The target is a bacterial metal-dependent transcriptional regulator.

Target sequence: MTPKREDYLKLIFELGGDEVKVNNKQIVSGLDVSAASVSEMISKLVKEDLVEHSPYQGVQLTEKGLKKASTLIRKHRIWEVFLVEHLNYTWND

Starting nanobody, numbered sequentially: QVQLQESGGGLVQPGGSLRLSCAASGSISIYLSMGWYRQAPGKQREQVATITSSGITVYADSVKGRFTISRDNAKNTVYLQMNSLKPEDTAVYYCNARLLYGDGYVDNSWGQGTQVTVSS

All structures and binding effects described here are computed rather than measured.

Problem: What happens when the starting nanobody receives T57L in CDR2 and V106T in CDR3?

Solution: The pair is expected to help and becomes the running best. Binder T106 keeps valine's packing against target F13 and, with its added hydroxyl, hydrogen-bonds to target loop residues D18 and E19. Binder position 57 still only grazes the target, although nearby Y59 gains a backbone hydrogen bond to target S29. Either mutation could be responsible.

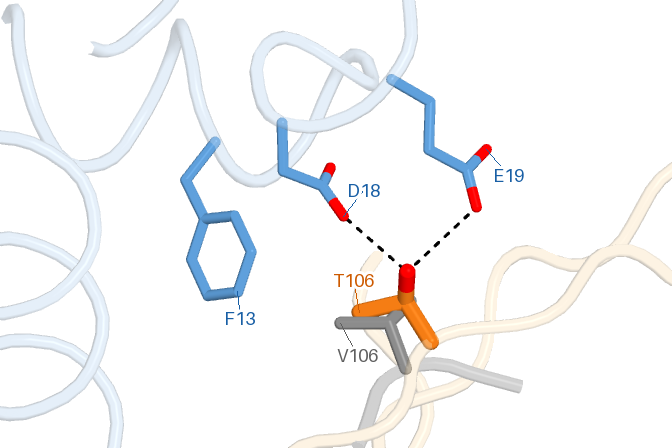
V106T beside target F13, D18 and E19, with the old side chain gray, the new one orange and target residues blue. These views use one predicted model apiece and draw its polar contacts as dashes; the description keeps to bonds found in a majority of the models.

Problem: How does this design respond to I56E in CDR2 and R98K in CDR3?

Solution: With a predicted loss, so neither is kept. Binder I56 packs against target L11 and G30, whereas glutamate makes little contact. At binder position 98, lysine retains the salt bridge to target D18 but loses the one to E19 and the hydrogen bonds to the F13 and E14 backbone. Arginine's broader head probably reaches more partners at once.

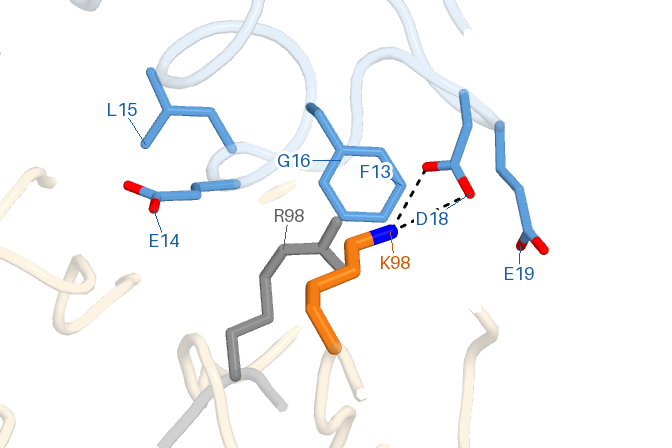
R98K beside target F13, E14, D18 and E19.

Problem: What do two glycines do, I30G in CDR1 and I56G in CDR2?

Solution: They are predicted to be neutral, and the running best stands. Binder I30 has little contact to lose. Packing at binder position 56 disappears, but the nanobody shifts and its L57 gains a backbone hydrogen bond to target S29, which may compensate.

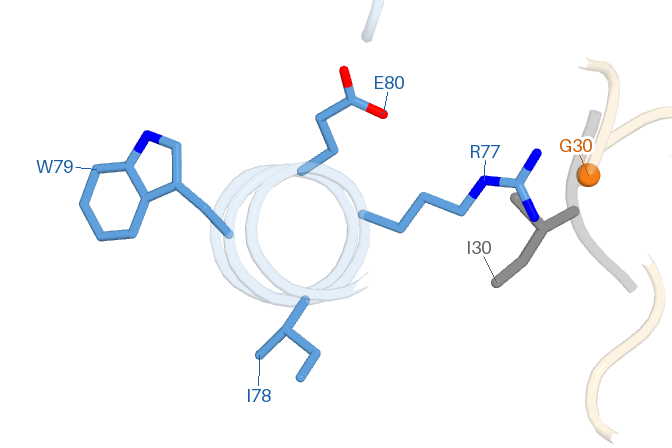
I30G near target R77, W79 and E80.

Problem: What follows from S33A in CDR1 and S53G in CDR2?

Solution: A predicted gain, and both are carried forward. Each serine gives up a hydrogen bond to target E14, while binder L32 gains packing against that residue. Smaller side chains may let the loops settle around it, so a lost hydrogen bond need not be a net cost.

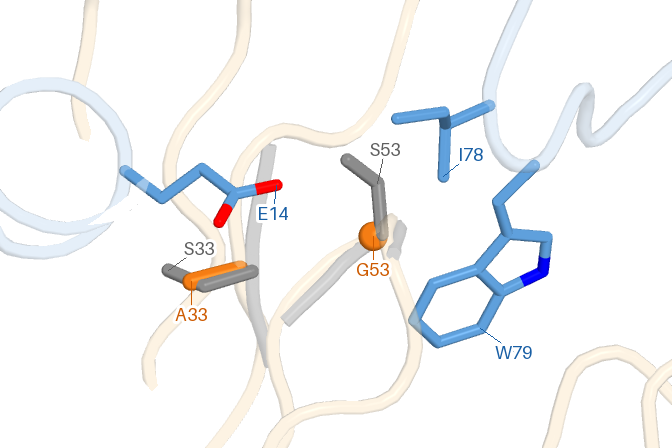
S33A and S53G with target E14, I78 and W79.

Problem: How do the adjacent CDR1 mutations Y31K and L32I fare?

Solution: They are expected to reduce affinity sharply and are dropped. Binder Y31 has no stable contact, and lysine only brushes target R77. Binder I32 keeps leucine's packing on target F13 but not on E14, which also loses a backbone hydrogen bond from binder S54. Isoleucine branches closer to the backbone and may fit poorly, though the lysine could contribute.

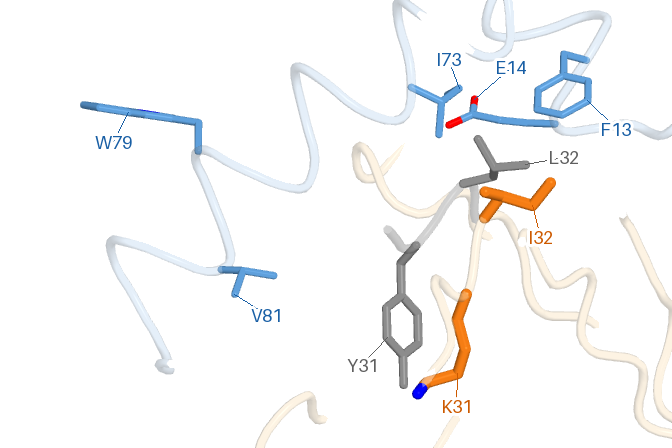
Y31K and L32I with target F13, E14 and I73.

Problem: What about Y31I and A33N, also in CDR1?

Solution: This design is predicted to be strongly deleterious and is set aside. No reliable bound arrangement emerges, so contacts cannot explain the result. Binder A33 lies next to target E14, where asparagine might lack room.

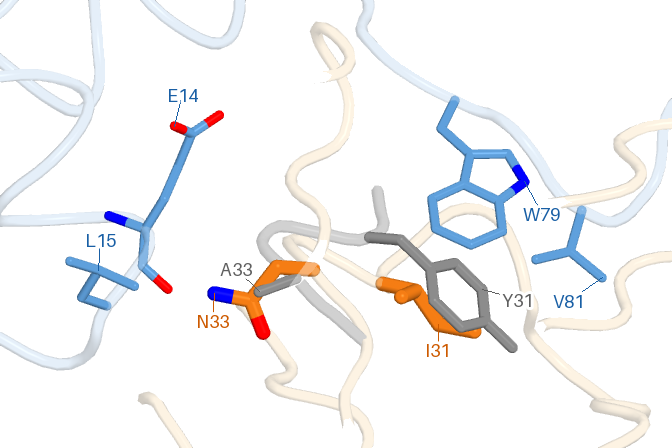
Y31I and A33N laid onto the earlier design's pose, near target E14, L15 and W79.

Problem: What if L32S in CDR1 accompanies the CDR3 reversion T106V?

Solution: Predicted affinity hardly changes, and the running best stays. Serine gives up the packing on target F13 and E14, and valine loses the hydrogen bonds to target D18 and E19. The nanobody repositions, trading its CDR2 hydrogen bonds to target E14 for packing by its own A33 and R98. That may offset the losses.

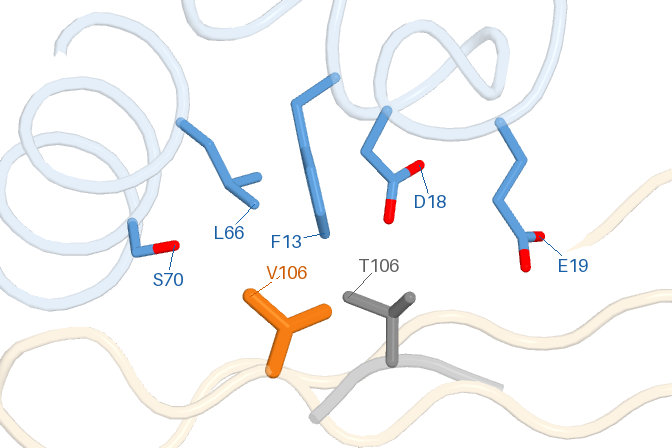
T106V beside target F13, D18 and E19.

Problem: What is the effect of S54Y in CDR2 with R98K in CDR3?

Solution: A large predicted loss, so both are discarded. In the running best, binder S54 and R98 both hydrogen-bond to target E14, and R98 also pairs with target D18 and E19. The variant cannot be placed with confidence, so disruption of this network is only a plausible explanation.

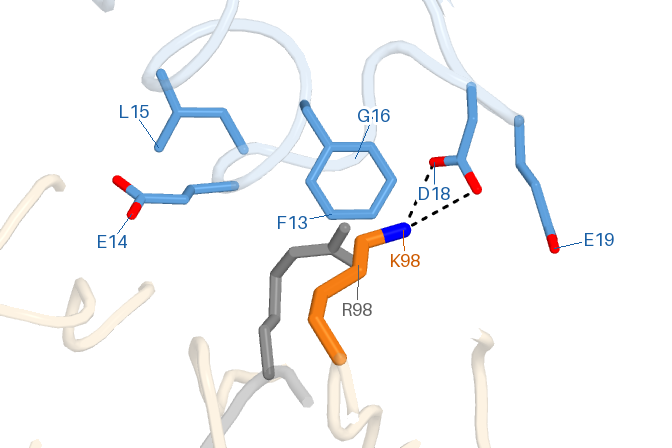
R98K with target E14, G16, D18 and E19.

Problem: How do I30Y in CDR1 and Y105R in CDR3 affect the design?

Solution: They are expected to enhance affinity and enter the running best. Where binder I30 only skims the target helix, Y30 packs against target I73 and R77. An aromatic ring suits both a hydrophobic side chain and arginine's long stem. Binder position 105 has no lasting contact before or after, making Y30 the likelier cause, although it is not tested alone.

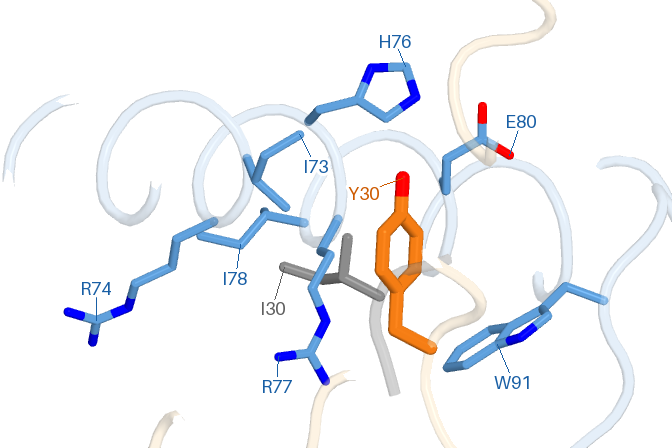
I30Y among target I73, R74, H76 and R77.

Problem: From there, what do Y30R in CDR1 and Y59W in CDR2 bring?

Solution: They are expected to hurt and are not adopted. Binder W59 preserves the backbone hydrogen bond to target S29, but binder R30 loses the ring's packing and the nanobody shifts. Placing a positive charge beside target R77 may also be unfavorable.

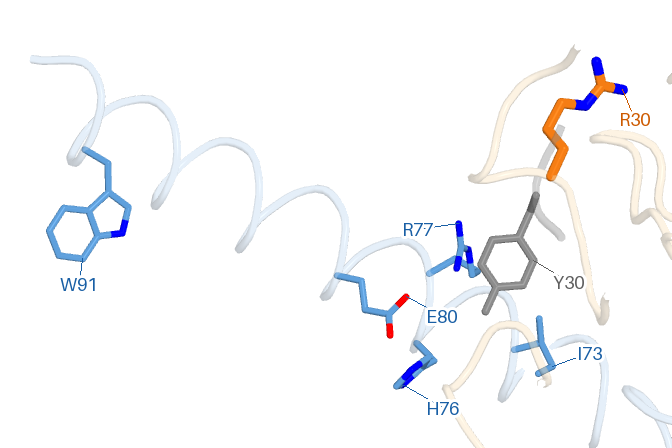
Y30R near target I73, R77 and E80.

Problem: What comes of G53Q in CDR2 and T106G in CDR3?

Solution: A predicted loss leaves the running best unchanged. Binder G106 has a backbone hydrogen bond to target D18 but lacks threonine's contacts with F13 and E19. Binder Q53 makes only glancing contact, while its neighbors T52 and S54 lose their hydrogen bonds to target E14. Either site could account for the cost.

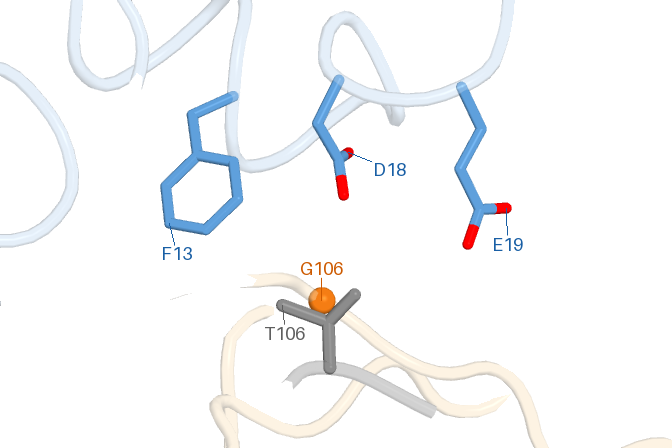
T106G beside target F13, D18 and E19.

Problem: How does the reversion Y30I fare alongside L57I in CDR2?

Solution: The pair is predicted to be deleterious and is dropped. Binder I30 still packs against target R77 but no longer against I73. Binder position 57 remains peripheral, yet binder Y59 and T106 lose hydrogen bonds to target S29 and E19, respectively. New contacts with target R74 apparently fail to compensate.

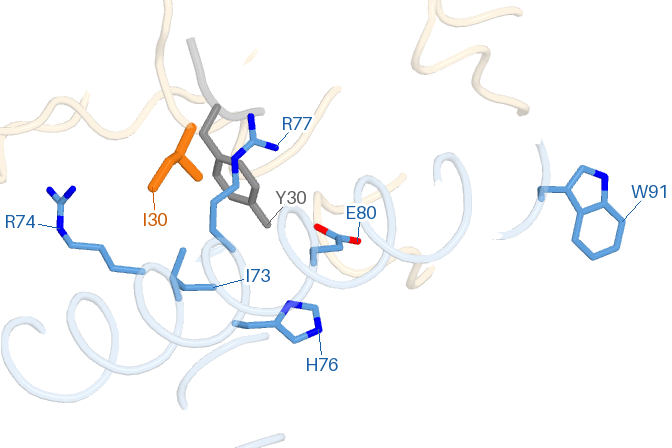
Y30I with target I73, R74 and R77.

Problem: What happens with L32I and A33Y together in CDR1?

Solution: They are expected to hurt badly, and neither is retained. There is no trustworthy complex to inspect. Binder L32 and A33 sit close to target E14, so altered branching and a large ring might crowd that spot.

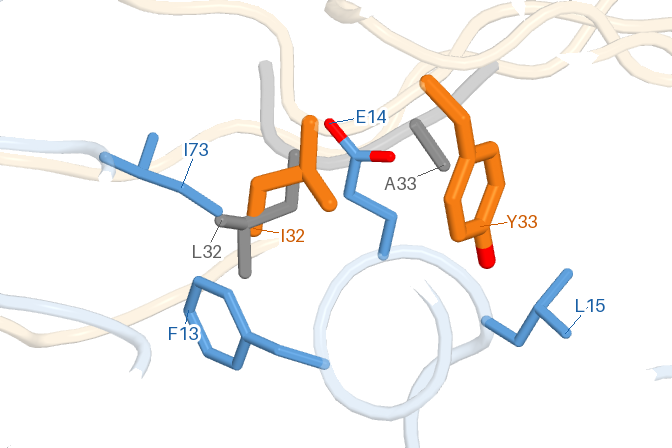
L32I and A33Y near target F13, E14 and L15.

Problem: And with L32Y in CDR1 plus T52H in CDR2?

Solution: The predicted loss is large, and the running best holds. Binder L32 packs on target F13 and E14, and binder T52 hydrogen-bonds to that same glutamate. Two rings may be too bulky here, but without a dependable model this remains a guess.

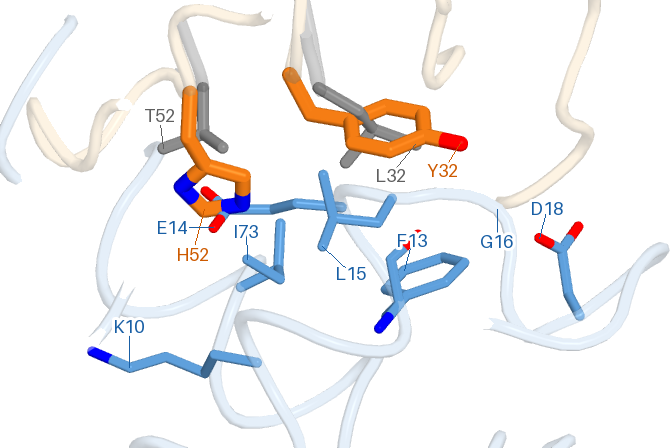
L32Y and T52H laid onto the earlier design's pose, near target F13, E14 and L15.

Problem: What do Y30Q in CDR1 and Y59F in CDR2 change?

Solution: They are predicted to be neutral and are not carried forward. The nanobody moves, but its Q30 still packs against target R77, perhaps because a flat, uncharged amide can partly replace a ring. Binder F59 keeps the hydrogen bond to target S29, which uses the backbone and needs no hydroxyl.

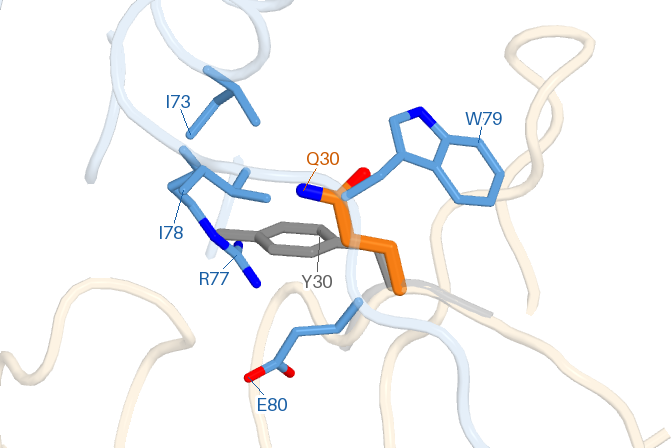
Y30Q near target I73, R77 and E80, with the old binder laid onto the new pose.

Problem: What results from the binder mutations S29A and Y30I in CDR1?

Solution: They are expected to reduce affinity and are left out. Binder position 29 has no steady contact either way, while I30 replaces tyrosine's packing with a light touch on target I73 and R74 in a shifted pose. Two predicted losses now share Y30I, suggesting that the ring matters.

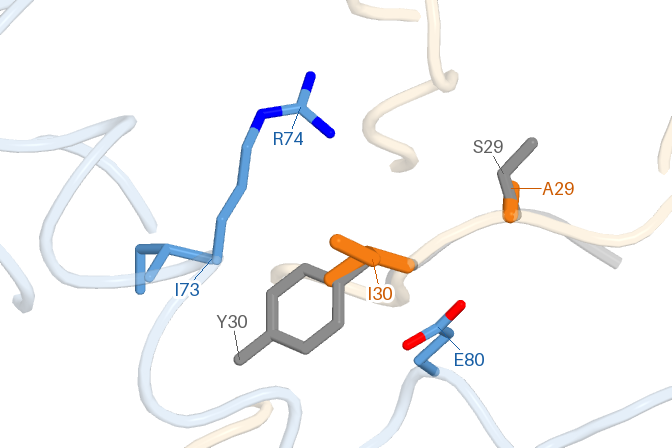
S29A and Y30I near target I73, R74 and E80, with the old binder laid onto the new pose.

Problem: How does L32I in CDR1 combine with Y101S in CDR3?

Solution: It brings a large predicted loss, and neither is kept. Binder position 101 has no stable contact in either design, and I32 still packs on target F13 and E14. Binder S54 and T106 each lose a hydrogen bond, which hardly explains so large an effect. Every design containing L32I fares much worse, casting suspicion on its shape, although it never appears alone.

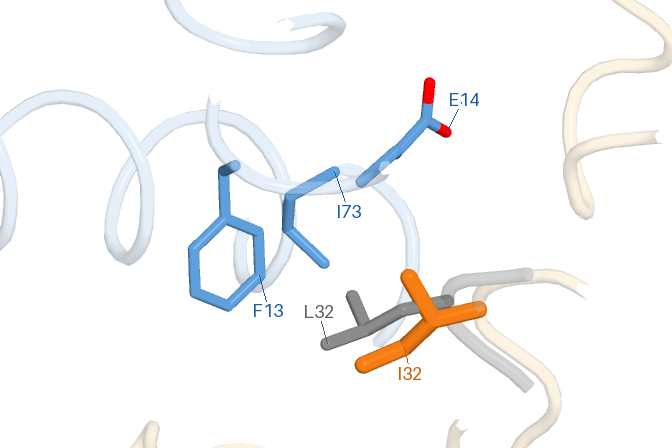
L32I beside target F13, E14 and I73.

The best design overall carries I30Y, S33A, S53G, T57L, Y105R and V106T. It has a confidently modelled interface and a large predicted gain over the start.

Final sequence: QVQLQESGGGLVQPGGSLRLSCAASGSISYYLAMGWYRQAPGKQREQVATITGSGILVYADSVKGRFTISRDNAKNTVYLQMNSLKPEDTAVYYCNARLLYGDGRTDNSWGQGTQVTVSS

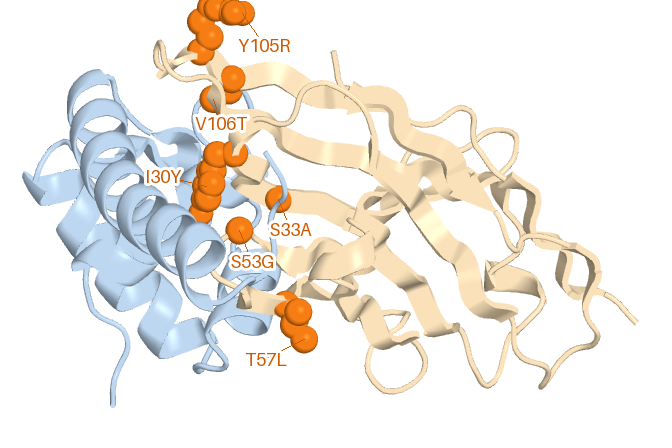
The final complex, with the target pale blue, the binder pale orange and side chains that differ from the start as orange spheres.

The predictions favor a binder that fits closely around target F13 and E14. Binder L32 supplies packing, T52 and S54 offer small hydrogen-bonding side chains, and positions 33 and 53 do best kept tiny. The target's acidic D18 and E19 are met by binder R98, T106 and N108, while target I73 and R77 favor tyrosine at binder position 30, with glutamine apparently tolerated. Binder T50, I56 and V58 cover target L11 and L15, and framework D61 pairs with target K25.

The predictions argue against isoleucine or tyrosine at binder position 32, larger residues at 33 and 52 to 54, lysine at 98, and arginine or isoleucine at 30. Because every mutation is tested with a partner, these single-position preferences remain inferences.